# What an EVE domain asks of a small binder

The target is an EVE domain-containing protein from Nocardioides, and the sequence shown may be one domain of it. The binder is a 63-residue minibinder. Nothing here was measured: the structures and the binding effects alike are computational predictions.

Target sequence: MHAVLLTWNPGPDDDYVWSPETWEREVVDAIEANGPVATTWGVGRHVNGIDPGDTAFLYRQGPHGRGIVARGVIRSTPWTAPHWDPERSRRGAATRVVDLELVEAVPLAEAIEVTELEMATPEFPWRKVYSSGRRTPPSVTERLLHLWRLHHDDG

Starting binder sequence: SRERERLARETHARLQALAKKLGGAYEVELDGDRISVEAVELALDEPLLFEFIQVYRNFQKSQ

Here is the predicted structure of the unmutated complex.
Amino acid sequence: MHAVLLTWNPGPDDDYVWSPETWEREVVDAIEANGPVATTWGVGRHVNGIDPGDTAFLYRQGPHGRGIVARGVIRSTPWTAPHWDPERSRRGAATRVVDLELVEAVPLAEAIEVTELEMATPEFPWRKVYSSGRRTPPSVTERLLHLWRLHHDDG
Amino acid sequence: SRERERLARETHARLQALAKKLGGAYEVELDGDRISVEAVELALDEPLLFEFIQVYRNFQKSQ
């Protein structure tokens, strides 16, 4: 069994989907109140080996740190959508996305930080995950699920 | 602060003891009130590995 890593915090030309303030309200609190948060997420050129029912982890990147902040379930195979950036979409740009349900999330301060990921699974290049949709090998996935459960006890 | 440095020394000692039980899978460095960890090989004892990570995480969150 693999997991799909979905990256958050695109380059400096892109906006965040959520800010630190809206993340807690729109995802963490929303899951608590209303159940899974449905969204779509880019997978770039990773269009094979991603299937409905696959476990996904949202892996925050960027200057505020790298860490896993949410667990989700993939709800589609990859499909083509207009680019999320309105300027690029207006010019005809497209991207590949999956349907995603975020089922568990933590405040950003409670992320499983990249240092902890490296301690558990040093064989996986956590600091070189440059694009969304990368899959983790089964052995990495097992330890990642264990870490997630340890840090999210009521999950 | 000096209290932060004391906590770091105590945590460092605990992490070093766990790293020894884990066959030296981790190198743990203390620099003032900061702890850094490098994984030098795959740790095989999962209960001890997860205890090591929890001790590290608790220290980092207390800062």

In the starting model, the binder laid its second helix and parts of two strands and a loop against the target. The middle of the site was greasy. Binder Y26, V37, F52, I53 and Y56 gathered around target M119, while F50 lay against target H146, L147 and L150. At one edge, binder R57 and K61 faced the acidic target residue E110, and R57 also reached E116. At another, the binder loop around L42, A43 and E46 met target P122 and R143. Each variant below is compared with the best design so far, called the reference, which at first was this starting design.

## 1. L49F + K61P

Both changes fell on binder helix 2. L49 touched target A120 and R143, and K61 formed a salt bridge with target E110. The variant put a larger aromatic ring at 49 and a proline at 61.

After L49F + K61P, the binder likely binds much more loosely. The model found no settled placement for either new residue. Proline fits poorly within a helix, which may have contributed, but the two changes cannot be separated. The starting design remained the reference.

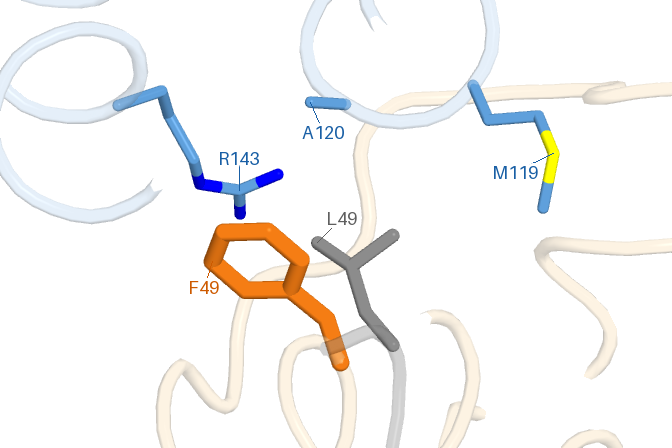
L49F near target M119, A120 and R143, with the old side chain in gray, the new one in orange and the target's residues in blue. Only one of the repeated predictions is pictured each time, with dashes for its possible hydrogen bonds; the text goes by what most predictions agree on, which may be fewer bonds.

## 2. Y26F + F50Y

The first change removed a hydroxyl and the second added one. On strand 1, the Y26 side chain lay against target M119 and hydrogen-bonded to its backbone. On helix 2, F50 sat against target H146, L147 and L150.

The complex formed by the target and the binder bearing Y26F + F50Y is likely tighter than with the reference. F26 kept its contact with M119 but lost the hydrogen bond, and Y50 kept all three of its neighbors. Tyrosine may suit the mixed polar and greasy surroundings at 50, though the pair was tested only together. Both changes were carried forward into a new reference.

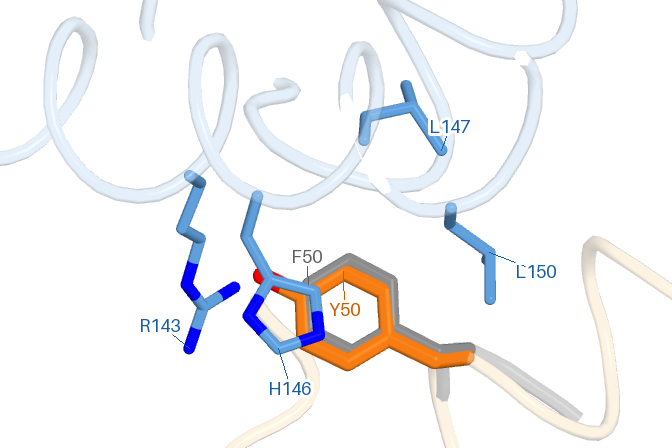
F50Y beside target R143, H146, L147 and L150.

## 3. L42K + K61R

L42, in the binder loop, touched target P122 and R143. K61, near the end of helix 2, now hydrogen-bonded to the backbone of target A109. The variant gave 42 a positive charge and kept the one at 61.

The L42K + K61R variant of the binder is predicted to lose much of its affinity. Neither new side chain was placed with confidence, so there are no contacts to explain the drop. The reference stayed the same.

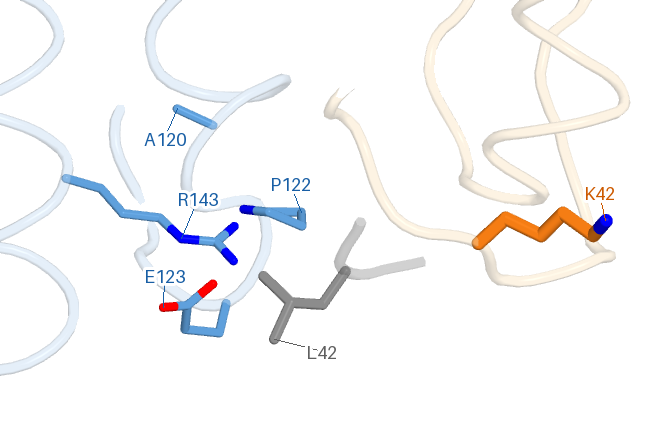
L42K, laid onto the earlier design's pose, near target A120, P122, E123 and R143.

## 4. Y50F + F52I

Y50F restored the starting residue at 50, where tyrosine touched target H146, L147 and L150. F52I replaced an aromatic ring that lay against target M119. Both positions are on helix 2.

Engineered into the reference, the Y50F + F52I pair is predicted to loosen binding to the target greatly. The interface was not modelled reliably. Isoleucine is shorter than phenylalanine and may reach M119 less well, but the share of each change is unknown. The reference was kept.

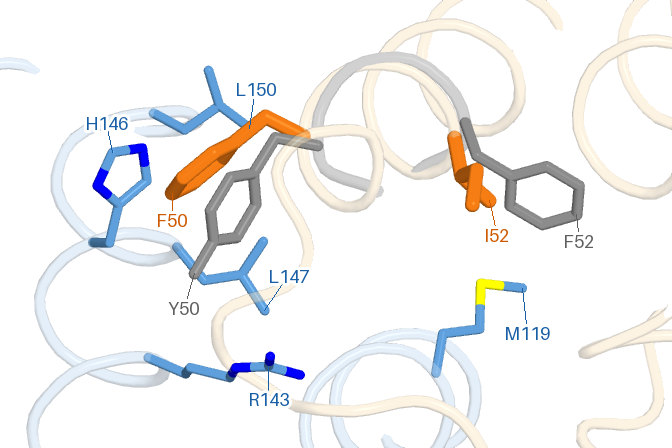
Y50F and F52I, laid onto the earlier design's pose, near target M119, R143, H146, L147 and L150.

## 5. L42M + R57Q

L42M exchanged one greasy side chain for another beside target P122 and R143. R57Q altered a busier residue: the R57 side chain hydrogen-bonded to the backbone of target E110 and A111, formed a salt bridge with E116 and lay against E116 and H151.

After L42M + R57Q, the binder likely binds much more loosely. No dependable contacts emerged for either residue. Glutamine has no charge to offer E116, a plausible reason for at least part of the loss. The reference was unchanged.

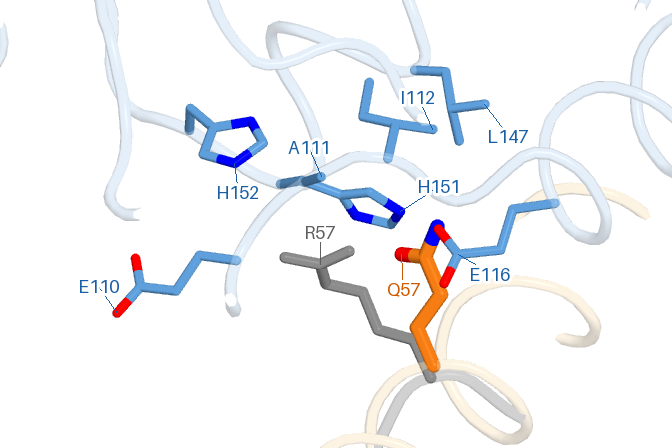
R57Q, laid onto the earlier design's pose, near target E110, A111, I112, E116, L147, H151 and H152.

## 6. L42K + L44P

Both changes were in the binder loop. L42 again started against target P122 and R143, while L44 made only slight contact with R143. The variant paired a lysine at 42 with a proline at 44.

The complex formed by the target and the binder bearing L42K + L44P is likely tighter than with the reference. K42 kept its old neighbors and gained a salt bridge with target E123, which may outweigh its closeness to the like-charged R143. P44 still made only slight contact. Elsewhere, R57 regained a salt bridge with E110, while binder E46 lost its salt bridge with R143. Lysine at 42 had fared badly alongside K61R, so its setting seems to matter. Both changes were carried forward.

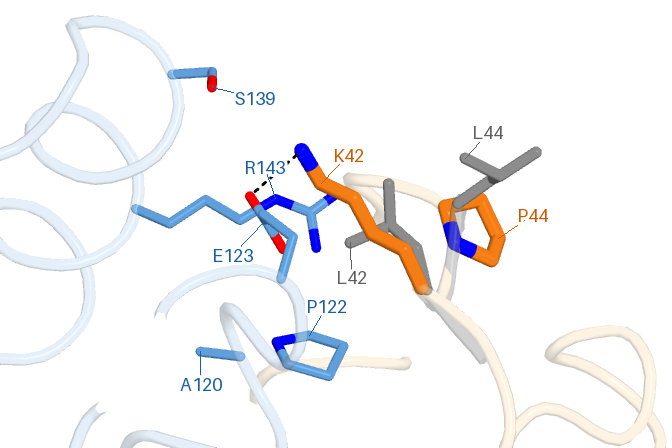
L42K and L44P near target A120, P122, E123, S139 and R143.

## 7. A43E + R57H

A43, in the loop, used its backbone to hydrogen-bond to target R143. R57 now formed salt bridges with both E110 and E116, alongside its hydrogen bonds to the backbone of E110 and A111. The variant put an acid at 43 and a histidine at 57.

The A43E + R57H variant of the binder is predicted to lose much of its affinity. The model did not settle on a pose. Histidine is shorter than arginine and may not span the same set of partners. The reference stayed in place.

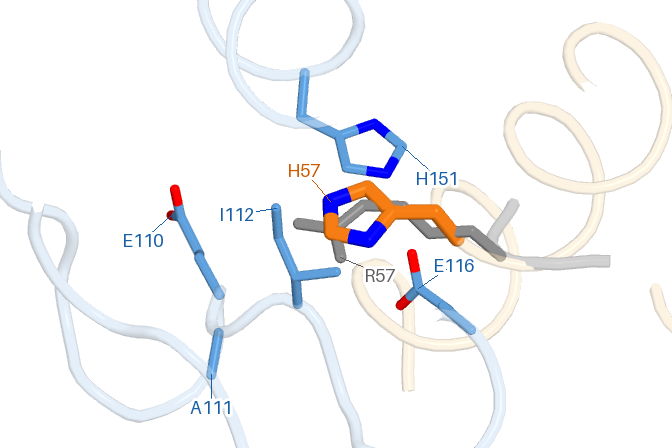
R57H near target E110, A111, I112, E116 and H151.

## 8. F26I + I53V

F26 on strand 1 touched target M119. I53 on helix 2 was more deeply engaged, touching E116, M119, A120 and L147. Both changes made the side chain smaller.

Engineered into the reference, the F26I + I53V pair is predicted to loosen binding to the target greatly. I26 still met M119, but V53 no longer touched A120 or L147, and binder A39 lost its contact with P122. E46 recovered its salt bridge with R143. The smaller valine probably filled the greasy center less fully. Neither change was kept.

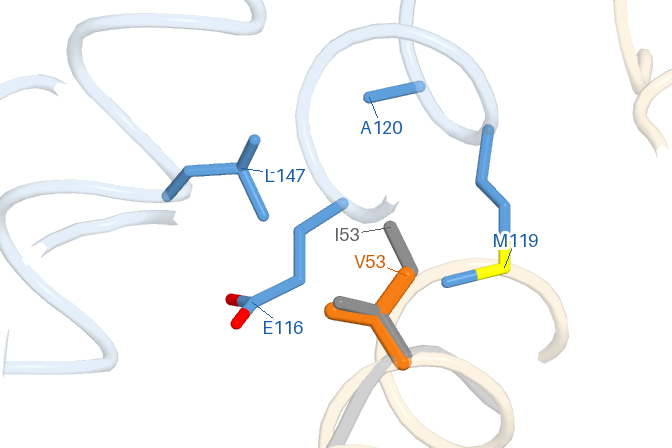
I53V near target E116, M119, A120 and L147.

## 9. P44Y + K61W

P44 made slight contact with target R143, and K61 hydrogen-bonded to the backbone of A109. The variant put a large aromatic side chain at each position.

After P44Y + K61W, the binder likely binds about as before. Y44 still made only slight contact, and W61 lay against E110 instead of bonding to A109. R57 lost its salt bridge with E110 while E46 regained one with R143, so gains and losses may have roughly cancelled. The reference was retained.

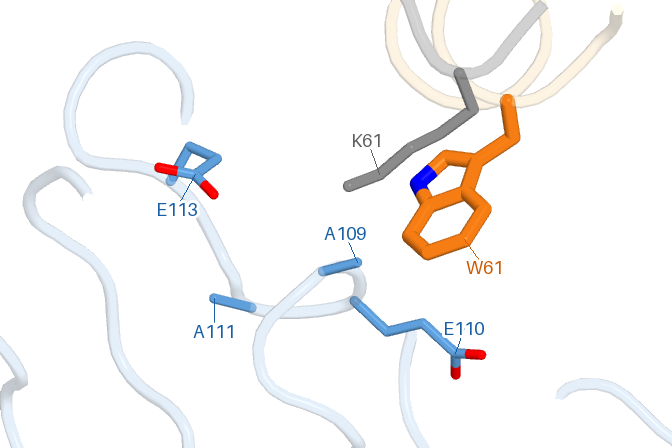
K61W near target A109, E110, A111 and E113.

## 10. A39Q + F52Y

A39, on strand 2, touched target P122, and F52, on helix 2, touched M119. Glutamine brought size and polarity to 39, while tyrosine added a hydroxyl at 52.

The complex formed by the target and the binder bearing A39Q + F52Y is likely much looser than with the reference. The contacts do not explain this: both new residues kept their old partners, and R57 even gained a hydrogen bond to H151. One possibility is a cost in placing extra polar groups against greasy neighbors. The reference did not change.

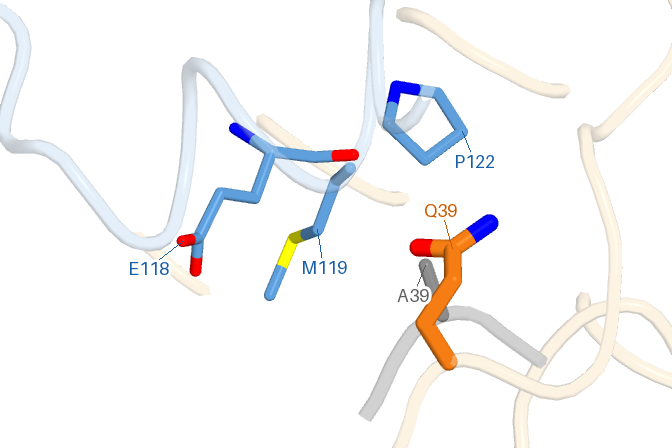
A39Q near target E118, M119 and P122.

## 11. Y50N + R57N

Y50 lay against target H146 and L147, and R57 held its network with E110, A111, E116 and H151. Asparagine, small and uncharged, replaced both.

The Y50N + R57N variant of the binder is predicted to lose much of its affinity. Neither asparagine was confidently placed. It offers neither the ring of tyrosine nor the charge and reach of arginine, so either change could have hurt. The reference was retained.

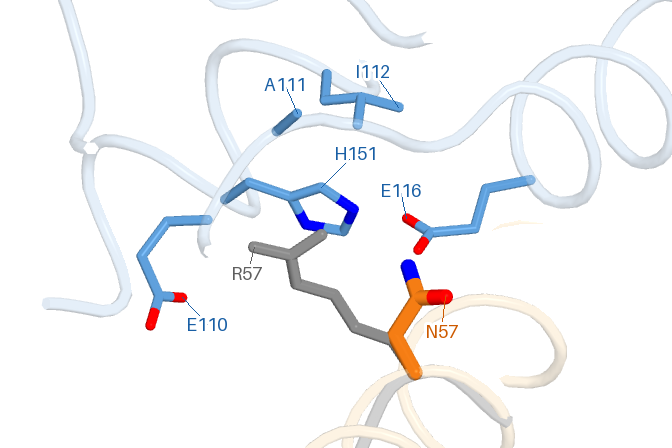
R57N, laid onto the earlier design's pose, near target E110, A111, I112, E116 and H151.

## 12. A43K + R57K

A43 again supplied its backbone hydrogen bond to target R143. At 57, lysine kept arginine's positive charge facing E110 and E116.

Engineered into the reference, the A43K + R57K pair is predicted to loosen binding to the target greatly. Once more the pose was uncertain. Lysine has fewer hydrogen-bonding groups than arginine, so charge alone may not replace R57, although A43K could also be responsible. Neither lysine was adopted.

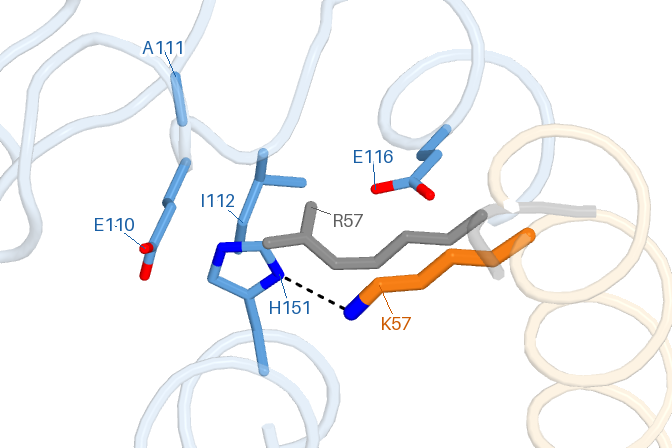
R57K near target E110, A111, I112, E116 and H151.

## 13. A43I + I53L

The change at 43 put a bulky, branched side chain where alanine's backbone met target R143. The change at 53 kept the size but altered the shape of a residue touching E116, M119, A120 and L147.

After A43I + I53L, the binder likely binds much more loosely. The model gave no trustworthy contacts for either position. Extra bulk at 43 may disturb the loop, but I53L is an equally open explanation. The reference stood.

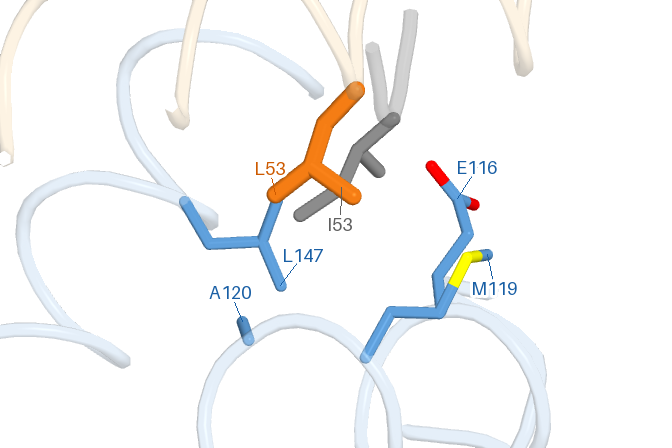
I53L near target E116, M119, A120 and L147.

## 14. P44G + Q54K

P44 made slight contact with target R143, and Q54, on helix 2, grazed H151 and D154. The variant put the smallest residue at 44 and a positive charge at 54.

The complex formed by the target and the binder bearing P44G + Q54K is likely little different from the reference. G44 still grazed R143, and K54 grazed only D154. E46 regained its salt bridge with R143, and L49 again touched A120. Both altered positions seem too lightly engaged to matter much. Neither change was carried forward.

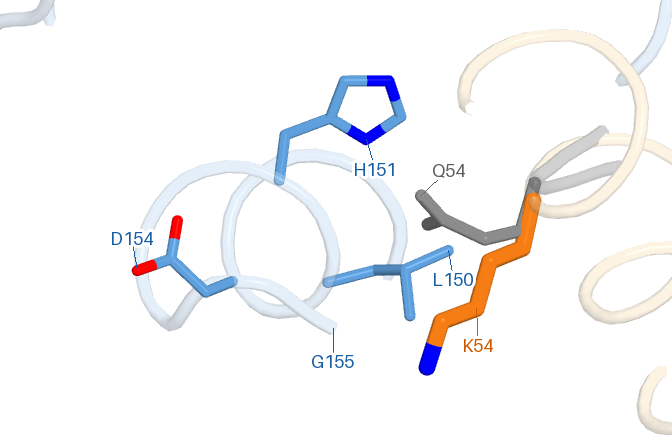
Q54K near target L150, H151, D154 and G155.

## 15. L49M + R57E

L49 now made only slight contact with target M119 and R143. R57 still bridged E110 and E116, and glutamate reversed its charge.

The L49M + R57E variant of the binder is predicted to lose much of its affinity. No reliable pose came out. A negative side chain facing two target acids should be repelled, a likely contributor, though L49M was not tested alone. The reference remained.

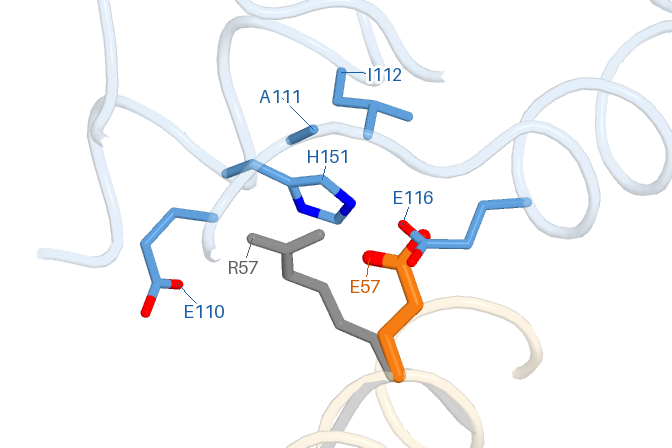
R57E, laid onto the earlier design's pose, near target E110, A111, I112, E116 and H151.

## 16. K42L + L49S

K42 touched target P122, E123 and R143 and formed a salt bridge with E123. K42L restored the starting leucine, now beside P44. L49S replaced a greasy side chain with a small polar one.

Engineered into the reference, the K42L + L49S pair is predicted to loosen binding to the target greatly. The new contacts could not be assigned. Leucine cannot form the salt bridge with E123, which may account for some of the loss. K42 and L49 both stayed.

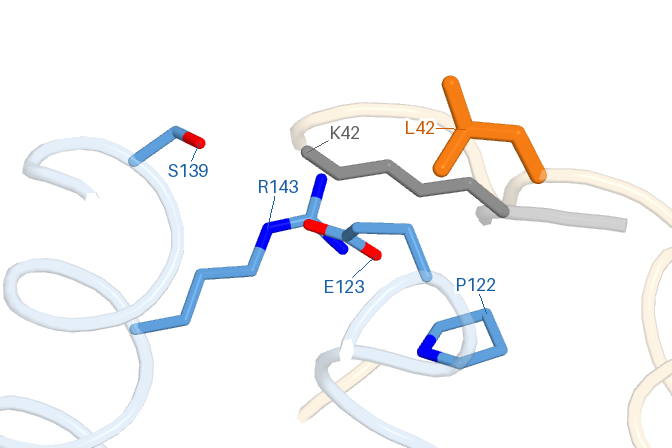
K42L, laid onto the earlier design's pose, near target P122, E123, S139 and R143.

## 17. F52M + Q60R

F52 lay against target M119, while Q60, farther along helix 2, had no lasting contact with the target. The variant put a flexible, greasy methionine at 52 and a long, positive arginine at 60.

With F52M + Q60R, the binder is predicted to hold the target more tightly than the reference did. M52 kept the contact with M119, while R60 touched E113 and formed a salt bridge with E116. Adding a positive charge near these acids probably helped, though the share owed to M52 is unknown. Both changes were carried forward.

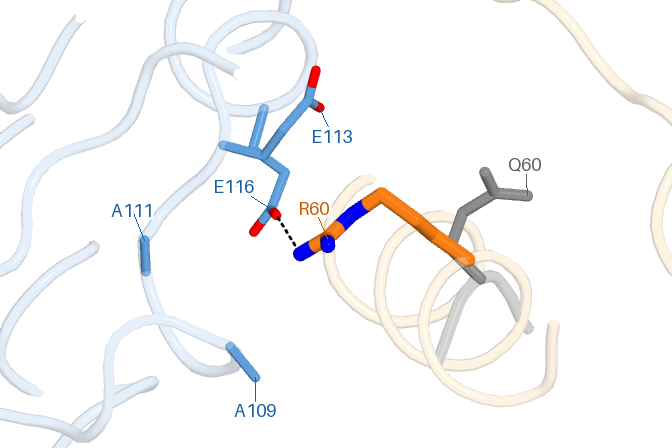
Q60R near target A109, A111, E113 and E116.

## The final design

The last variant was the best overall. It combines Y26F, L42K, L44P, F50Y, F52M and Q60R, and is predicted to bind far more tightly than the starting design.

Final binder sequence: SRERERLARETHARLQALAKKLGGAFEVELDGDRISVEAVEKAPDEPLLYEMIQVYRNFRKSQ

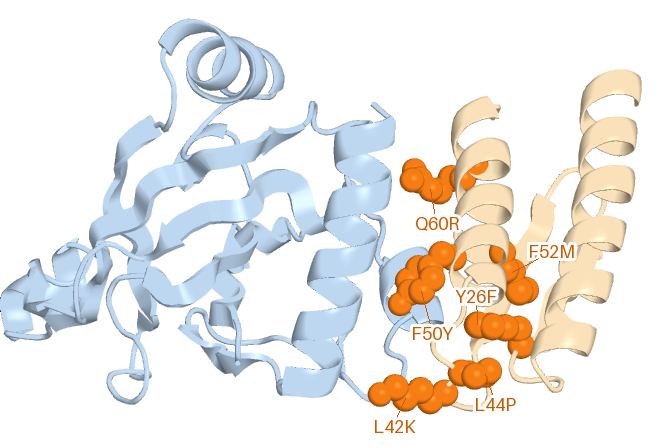
The whole final complex, with the target in pale blue, the binder in pale orange and the side chains that differ from the start as orange spheres.

## What this target wants from a binder

The predictions favor a greasy center flanked by positive charge. Around target M119, they favor F26, V37, I53 and Y56, with methionine at 52. Valine and leucine at 53 both appeared in much weaker variants, as did isoleucine and tyrosine at 52, but always with a second change. At 50, an aromatic residue suits the patch formed by H146 and L150, and tyrosine was part of a predicted improvement.

Along the acidic edge, arginine at 57 looks most important. Glutamine, histidine, asparagine, lysine and glutamate all accompanied large predicted losses, though each had a partner change. Arginine at 60 appears to add to this edge by meeting E113 and E116. Position 61 is less clear: tryptophan was tolerated, while proline and arginine came with losses.

In the loop, lysine at 42 can pair with target E123, and its success came alongside proline at 44. Position 44 itself seems forgiving. Alanine at 43 is best left alone, since every larger replacement coincided with a large loss. Leucine at 49 also deserves caution, because every replacement there came with a large loss too. Above all, the predictions advise against placing negative charge opposite E110 and E116, or trimming the side chains that fill the center.